# Designing a minibinder against an RraA-like protein

The target was an RraA-like protein from Eurotiomycetidae.

Target sequence: MPTTLEEKLAILQNYSACDVSDALLKLQPQTPGTPARAGYLADLTLHPSPSPINHPKIKTIAPASTIKFLPKNAPDPPLPLPTQTHHPTLIPKSTPWADLTPAHTIMVLEQPPHQHCAVVGGINALRMKQLGARGVVVGGRVRDMAEIGASGLGVWARGGSTIGSGAEARAGVWGGG

Starting binder: GKRRQIFVIIDSSDDGDVRTEPELYTDPDENGKTAFQRLVDFLNSLMYPSEDSDDPVTVILGVKSN

This is the structural model for those sequences.
Amino acid sequence: MPTTLEEKLAILQNYSACDVSDALLKLQPQTPGTPARAGYLADLTLHPSPSPINHPKIKTIAPASTIKFLPKNAPDPPLPLPTQTHHPTLIPKSTPWADLTPAHTIMVLEQPPHQHCAVVGGINALRMKQLGARGVVVGGRVRDMAEIGASGLGVWARGGSTIGSGAEARAGVWGGG
Amino acid sequence: GKRRQIFVIIDSSDDGDVRTEPELYTDPDENGKTAFQRLVDFLNSLMYPSEDSDDPVTVILGVKSN
């Protein structure tokens, strides 16, 4: 009988990511025409790229905190009514999204497709590290590789950019599924 | 609907990520279950909690990079 968050994480720490994927494949519903993905987030690499000689070995498990970015001029999406203490919320324009980072979480950021701007730069990486993020997973682009590397925060992303987020994106929703 | 709890696993070892030893799949415990079967049962309980429970539905996301 799993009881606490800490106990659940401790159990998972005993298994490799591949073992967990094998187990998830046995549990996922079989939907014709839709391959089972076992929760895998493809095509993410550590940024900055590690030295070929000194590649870091990282294994971290933590609860997620999510940010969904929207196109810059898109309207706010409708959100479900709050039914529990944890629910998605719209991010106020006056709130820097990185300030929302809960300690001991992995931040998961979703960027709208086909954009060329970065959604994470050096200031935001440093801020998330300062607030206690265990790592950041970005479905999108990042910039400021030297600053990200110096921050000590592990950032996995799909690519780099030189363009700041204000060109194409805005942080819209925190905690949405 | 039930609330969700998302866990993220980041596993980026490049040293030839060794699967948990063959004993994971072959050495049954006192109840006839291998460690792998216990992992499956554990994940099943997290992903499909009882309808009467207040426990969240757990989603597991994984990142594996070189």

All structures and binding outcomes here were computed predictions, and none was measured in an experiment.

## The binder's two strands

Round 1 combined T20S and G62P. Binder Thr20 had hydrogen-bonded to target Asp19, and binder Gly62 had paired its backbone with target Gly39 and Leu41. Predicted binding was essentially unchanged, so the baseline stayed. Ser20 made no lasting contact. Pro62, lacking an amide hydrogen, kept only the Leu41 bond but packed against target Leu24 and Gly39, perhaps offsetting the losses.

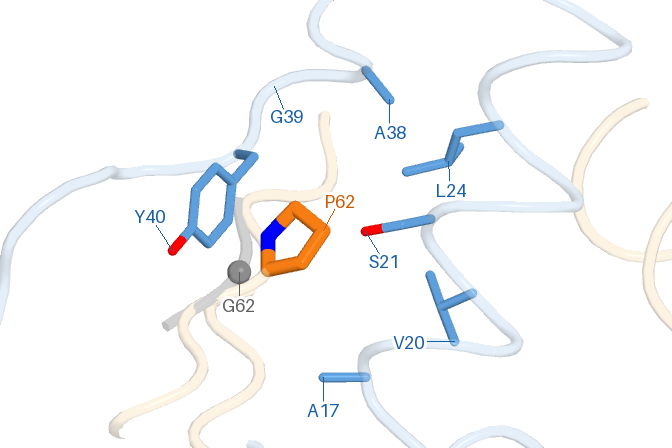
G62P near target Leu24 and Gly39, with the old side chain gray, the new one orange and target residues blue. These views use one predicted model apiece and draw its polar contacts as dashes; the text counts only contacts that most of the models share.

Round 2 tried I10D and S13D. Binder Ile10 had backbone-bonded to target Thr60 and rested on Ile106, Val137 and Trp156, while binder Ser13 grazed target Ile58. The variant scored below the baseline. Asp13 formed a salt bridge with target Lys57, but the binder shifted and Asp10 moved to target Ala17 and Lys59. A carboxylate probably suited the original hydrophobic patch poorly.

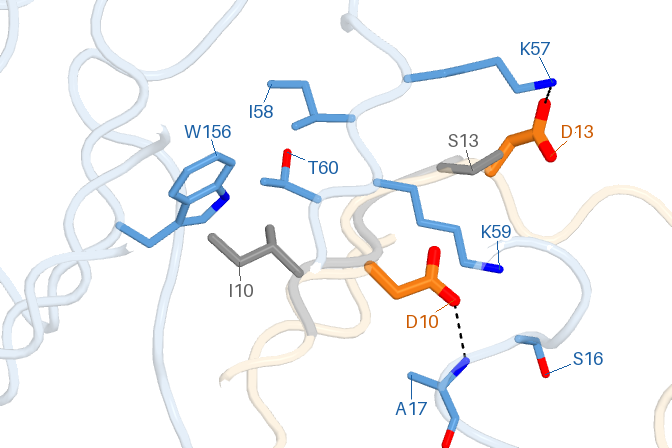
I10D and S13D with target Ala17, Lys57, Lys59 and Trp156.

Round 3 introduced I6E, V8A and I60L. Binder Ile6 and Val8 had both packed on target Ala64, Val8 also on Ile106, and binder Ile60 on target Leu24. The result was a poorer predicted binder. Backbone pairing survived and Leu60 still reached Leu24, but neither Glu6 nor Ala8 covered Ala64, suggesting that pairing needed support from nonpolar side chains.

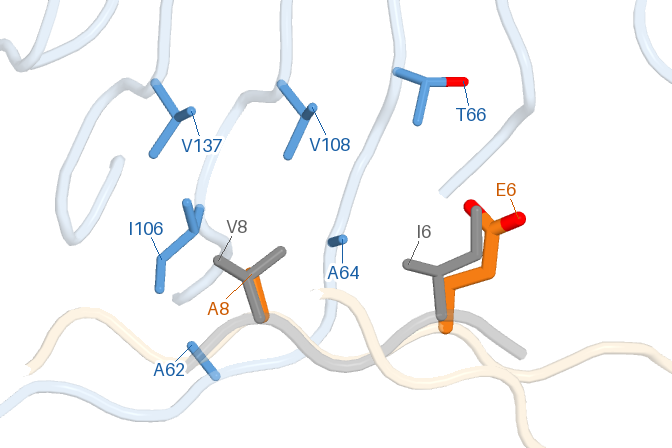
V8A and I6E beside target Ala62, Ala64 and Ile106.

In round 4 came F7Y, I60V and S65L. Binder Phe7 had nestled among target Leu5, Lys8, Leu9, Leu12 and Pro63, Ile60 had touched target Leu24, and Ser65 had hydrogen-bonded to target Trp156. The set was predicted to bind more weakly. Tyr7 lost Pro63, Val60 kept Leu24, and Leu65 traded the hydrogen bond for packing on target Leu44 and Trp156. That trade, or a hydroxyl among leucines, may have been costly.

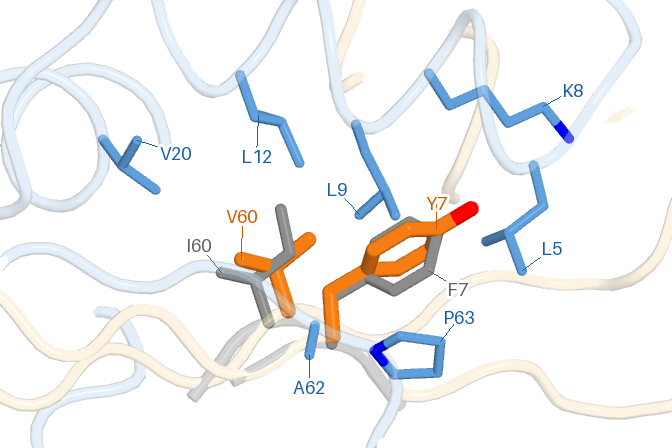
F7Y and I60V with target Leu5, Leu9, Leu12 and Val20.

## The helix and its neighboring strands

Round 5 paired L43E with V63I. Binder Leu43 had leaned on target Leu24, and binder Val63 on target Leu41, Leu44, Val137 and Trp156. Together they were predicted to be advantageous, and both entered the baseline. Glu43 kept Leu24, hydrogen-bonded to its backbone and reached target Val20. Ile63 kept the same partners, possibly filling their hydrophobic surface better, though neither mutation was tested alone.

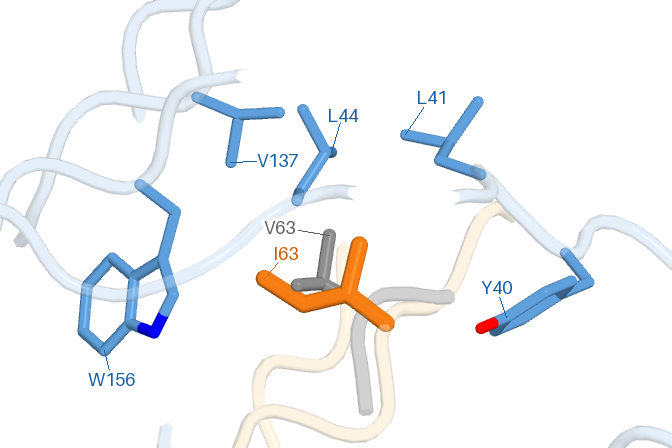
V63I against target Leu41, Leu44, Val137 and Trp156.

Round 6 made Q5N and P56S, where binder Gln5 and Pro56 had only brushed target Leu5 and Lys8, respectively. The design scored far below the baseline. Neither replacement held a contact, and binder Ile60 left target Leu24. These small changes hardly explained the drop; proline may have been stiffening the binder's loop.

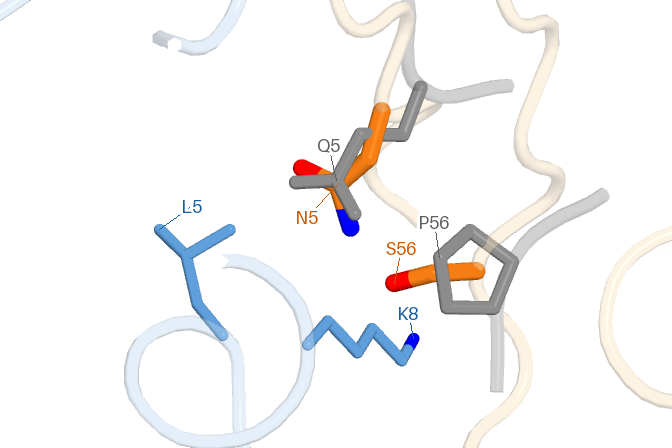
Q5N and P56S near target Leu5 and Lys8.

Round 7 tested V40W and K64M. Binder Val40 had sat against target Ala23, Lys26 and Leu27, while binder Lys64 skimmed target Tyr40. The pair was predicted to be severely damaging, and no reliable binding arrangement emerged. Tryptophan was plausibly too large for a spot where two helices met closely.

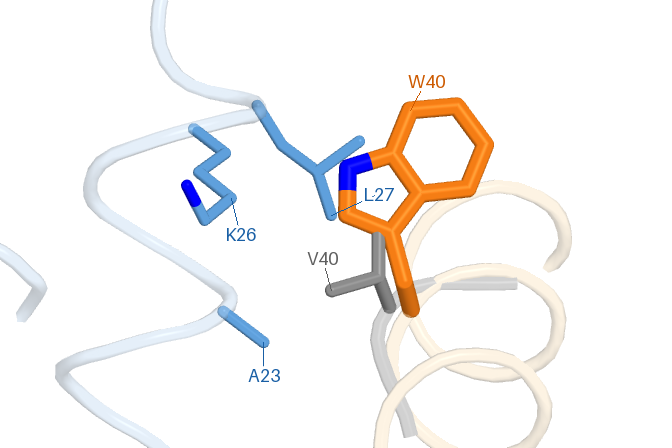
V40W beside target Ala23, Lys26 and Leu27.

Round 8 revisited I10D, now with D11N. Binder Ile10 had held target Thr60, Ile106 and Trp156, and Asp11 had bonded to target Ala17's backbone beside Lys59. This variant was predicted to bind much more weakly. The binder shifted again: Asp10 took over Asp11's partners, Asn11 moved to target Ile58 and Trp156, and binder Gln5 replaced Ile6 opposite target Ala64. The strand had apparently slipped by one residue, perhaps for want of its hydrophobic anchor.

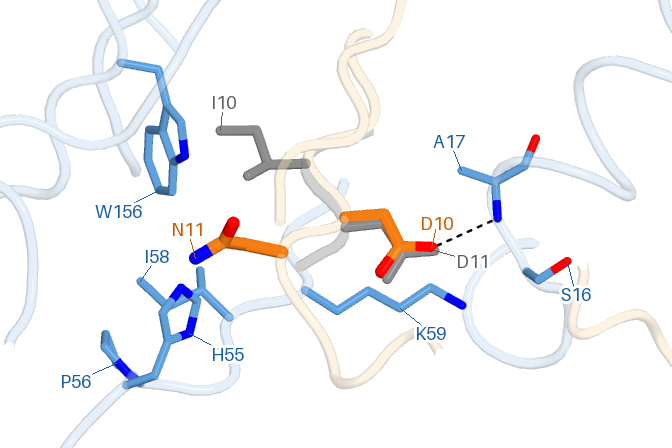
I10D and D11N with target Ala17, Ile58, Lys59 and Trp156.

Round 9 brought L46F, P56V and L61F. Binder Leu46 had packed on target Lys8, which Pro56 grazed, and binder Leu61 on target Gly39 and Leu41. The outcome was a far poorer predicted binder that could not be placed with confidence. Crowding by either ring, or loss of the proline, could have been responsible.

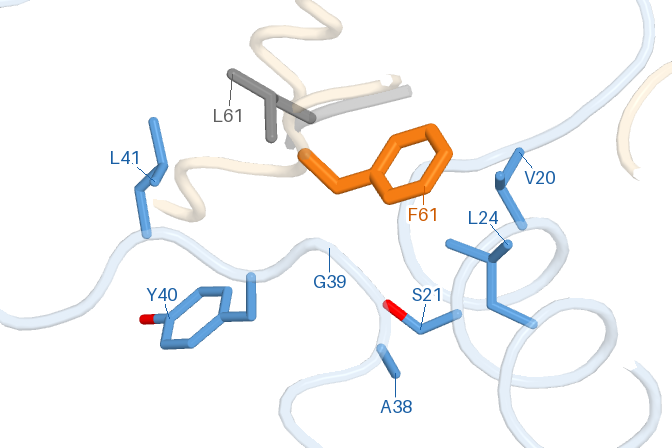
L61F near target Gly39, Tyr40 and Leu41.

## Side chains on the hydrophobic patches

Round 10 combined I10F, L24H and S65V. Binder Ile10 had covered target Ile106 and Trp156, binder Leu24 had touched target Tyr15, and Ser65 had hydrogen-bonded to Trp156. The variant scored below the baseline. Phe10 spread onto target Thr60, Gly135 and Val137, but His24 lost Tyr15 and Val65 merely packed on Trp156. Those losses may have outweighed the ring's wider reach.

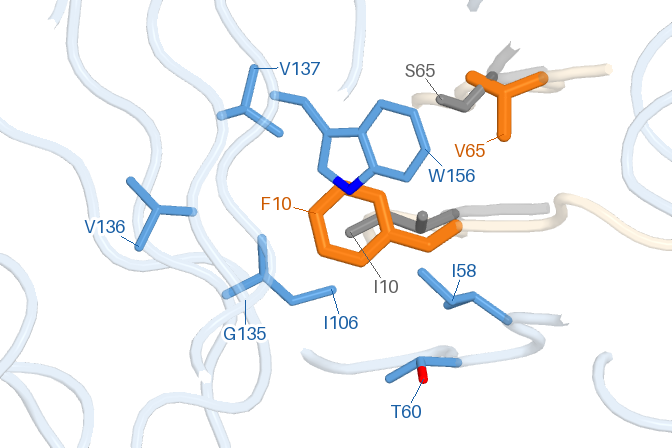
I10F and S65V around target Ile106, Val137 and Trp156.

Round 11 tried F7I, L39F and I63L. Binder Phe7 had occupied the site around target Leu9 and Pro63, Leu39 had contacted target Tyr15, Asp19 and Ala23, and Ile63 the patch around target Leu41. Weaker binding was predicted. Ile7 lost Pro63 and Leu63 lost Leu41. Phe39 added target Leu12 and Val20, but binder Leu24 and Ala35 both left Tyr15, suggesting that the ring displaced its neighbors.

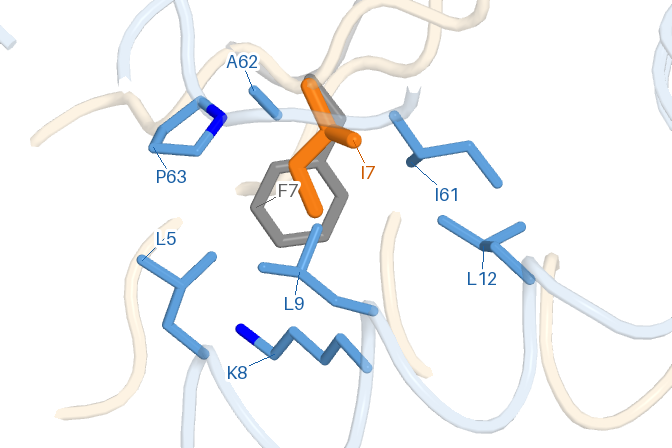
F7I among target Leu5, Lys8, Leu9, Leu12 and Pro63.

Round 12 introduced F42Y and L61H. Binder Phe42 had lain against target Lys8, Ile11 and Leu12, and Leu61 against target Gly39 and Leu41. The pair scored far below the baseline, leaving the complex's geometry uncertain. Both added polarity at hydrophobic positions, and, as in round 9, a ring may not have fitted at binder position 61.

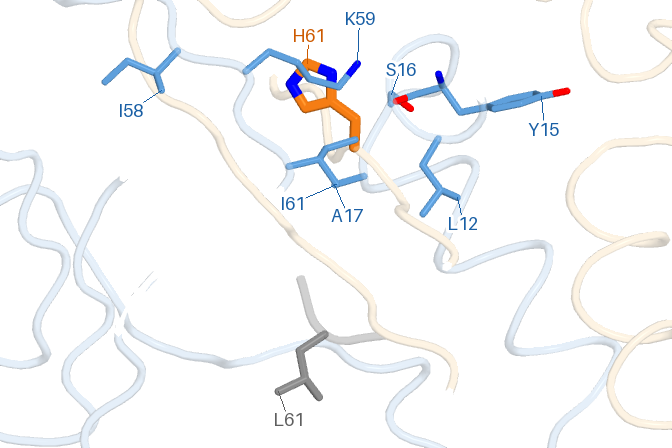
L61H laid onto the baseline's pose, with target Leu12, Tyr15 and Ile61.

Round 13 made Y25H and L39G. Binder Tyr25 had scarcely reached target Asp22, whereas Leu39 packed on target Tyr15, Asp19 and Ala23. The mutations were predicted to be highly damaging, and no dependable complex resulted. Glycine probably left a cavity and loosened the binder's helix.

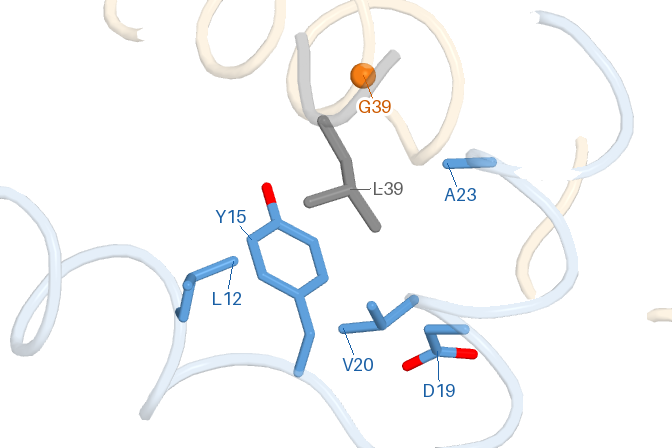
L39G laid onto the baseline's pose, beside target Tyr15, Asp19 and Ala23.

## Strand edges and nearby positions

Round 14 tested T20S, E43L and G62V. Binder Thr20 by now lacked a stable partner, Glu43 contacted target Val20 and Leu24, and Gly62 paired with target Gly39 and Leu41. The design was predicted to bind more tightly and became the baseline. Ser20 stayed free, and Leu43 kept only Leu24. Unlike proline, Val62 preserved both backbone pairings while packing on target Ala17 and Gly39. Since round 1 also included T20S, this strand-favoring valine was a plausible contributor.

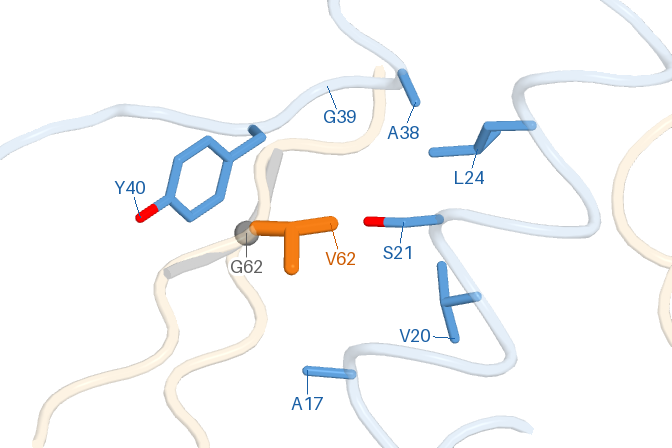
G62V beside target Ala17, Gly39 and Tyr40.

Round 15 combined Q5I, P22E and P28V. Binder Gln5 had grazed target Pro63, and neither binder proline had a steady partner. The variant scored above the baseline, and all three were kept. Ile5 only brushed target Leu5 and Pro63, while Glu22 and Val28 stayed free. The benefit may have been indirect: binder Val18 gained target Asn14 and Tyr15, and binder Arg19 bonded to Asn14's backbone, although Phe7 lost Pro63.

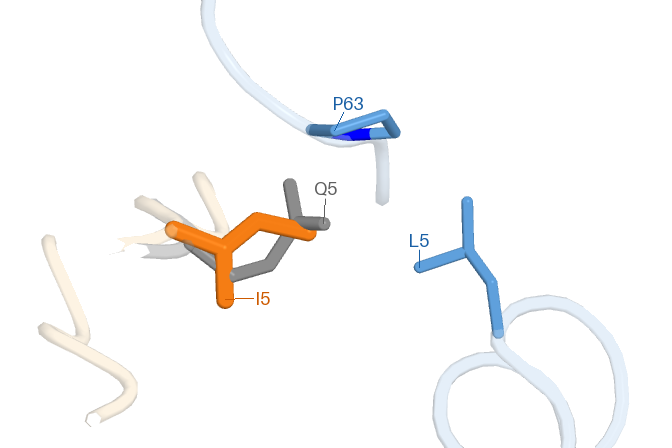
Q5I near target Leu5 and Pro63.

Round 16 paired D11N with F42I. Binder Asp11 had engaged target Ala17 and Lys59, and Phe42 had covered target Pro2, Lys8, Ile11 and Leu12. Much weaker binding was predicted. Asn11 lost Lys59 and the hydrogen bond to Ala17, while Ile42 fell short of Leu12. Both the missing charge and the shorter hydrophobic reach could have mattered.

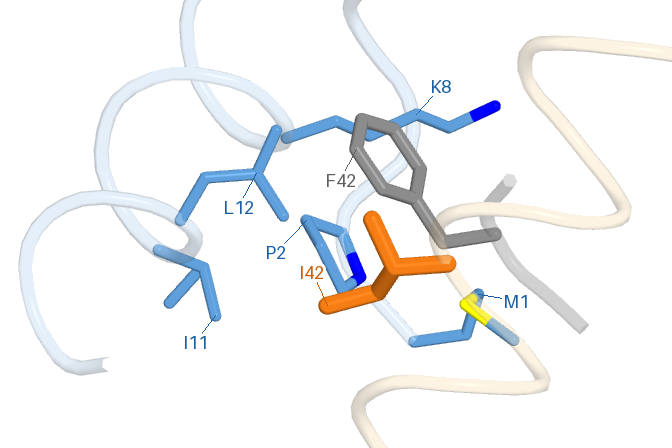
F42I with target Pro2, Lys8, Ile11 and Leu12.

## The whole interface

The best design came from round 15 and carried Q5I, T20S, P22E, P28V, G62V and V63I. It was a far better predicted binder than the start, with a confidently modelled interface.

Final binder: GKRRIIFVIIDSSDDGDVRSEEELYTDVDENGKTAFQRLVDFLNSLMYPSEDSDDPVTVILVIKSN

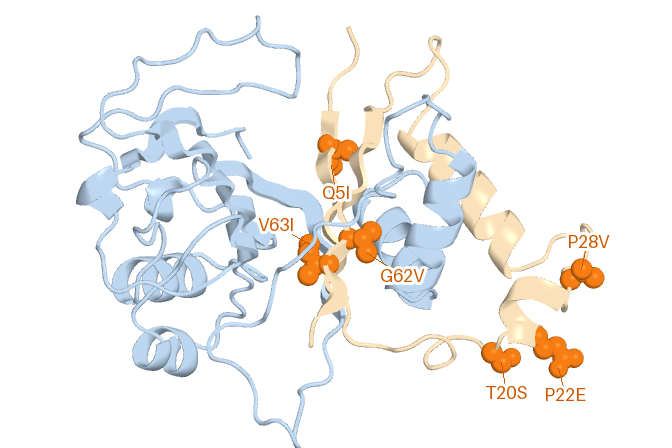
The final complex, with the target pale blue, the binder pale orange and side chains differing from the start as orange spheres.

The predictions favored two binder strands pairing with target backbone, one along Ile58 to Ala64 and the other at Gly39 and Leu41. Branched hydrophobic side chains suited binder positions 6, 8 and 10, facing target Ala64, Ile106 and Trp156, and positions 62 and 63, facing target Ala17, Leu41 and Leu44. Binder Phe7 and Phe42 covered the target helix from Leu5 to Leu12, while Leu39, Val40 and Leu43 fitted around target Ala23 and Leu24. The favored polar residues were binder Asp11, beside target Ala17 and Lys59, and Ser65, at target Trp156.

Although mutations were always tested in groups, the predictions argued against charge at binder position 10, rings at 40 or 61, large size changes at 39, and replacing Phe7, Asp11, Phe42, Pro56 or Ser65.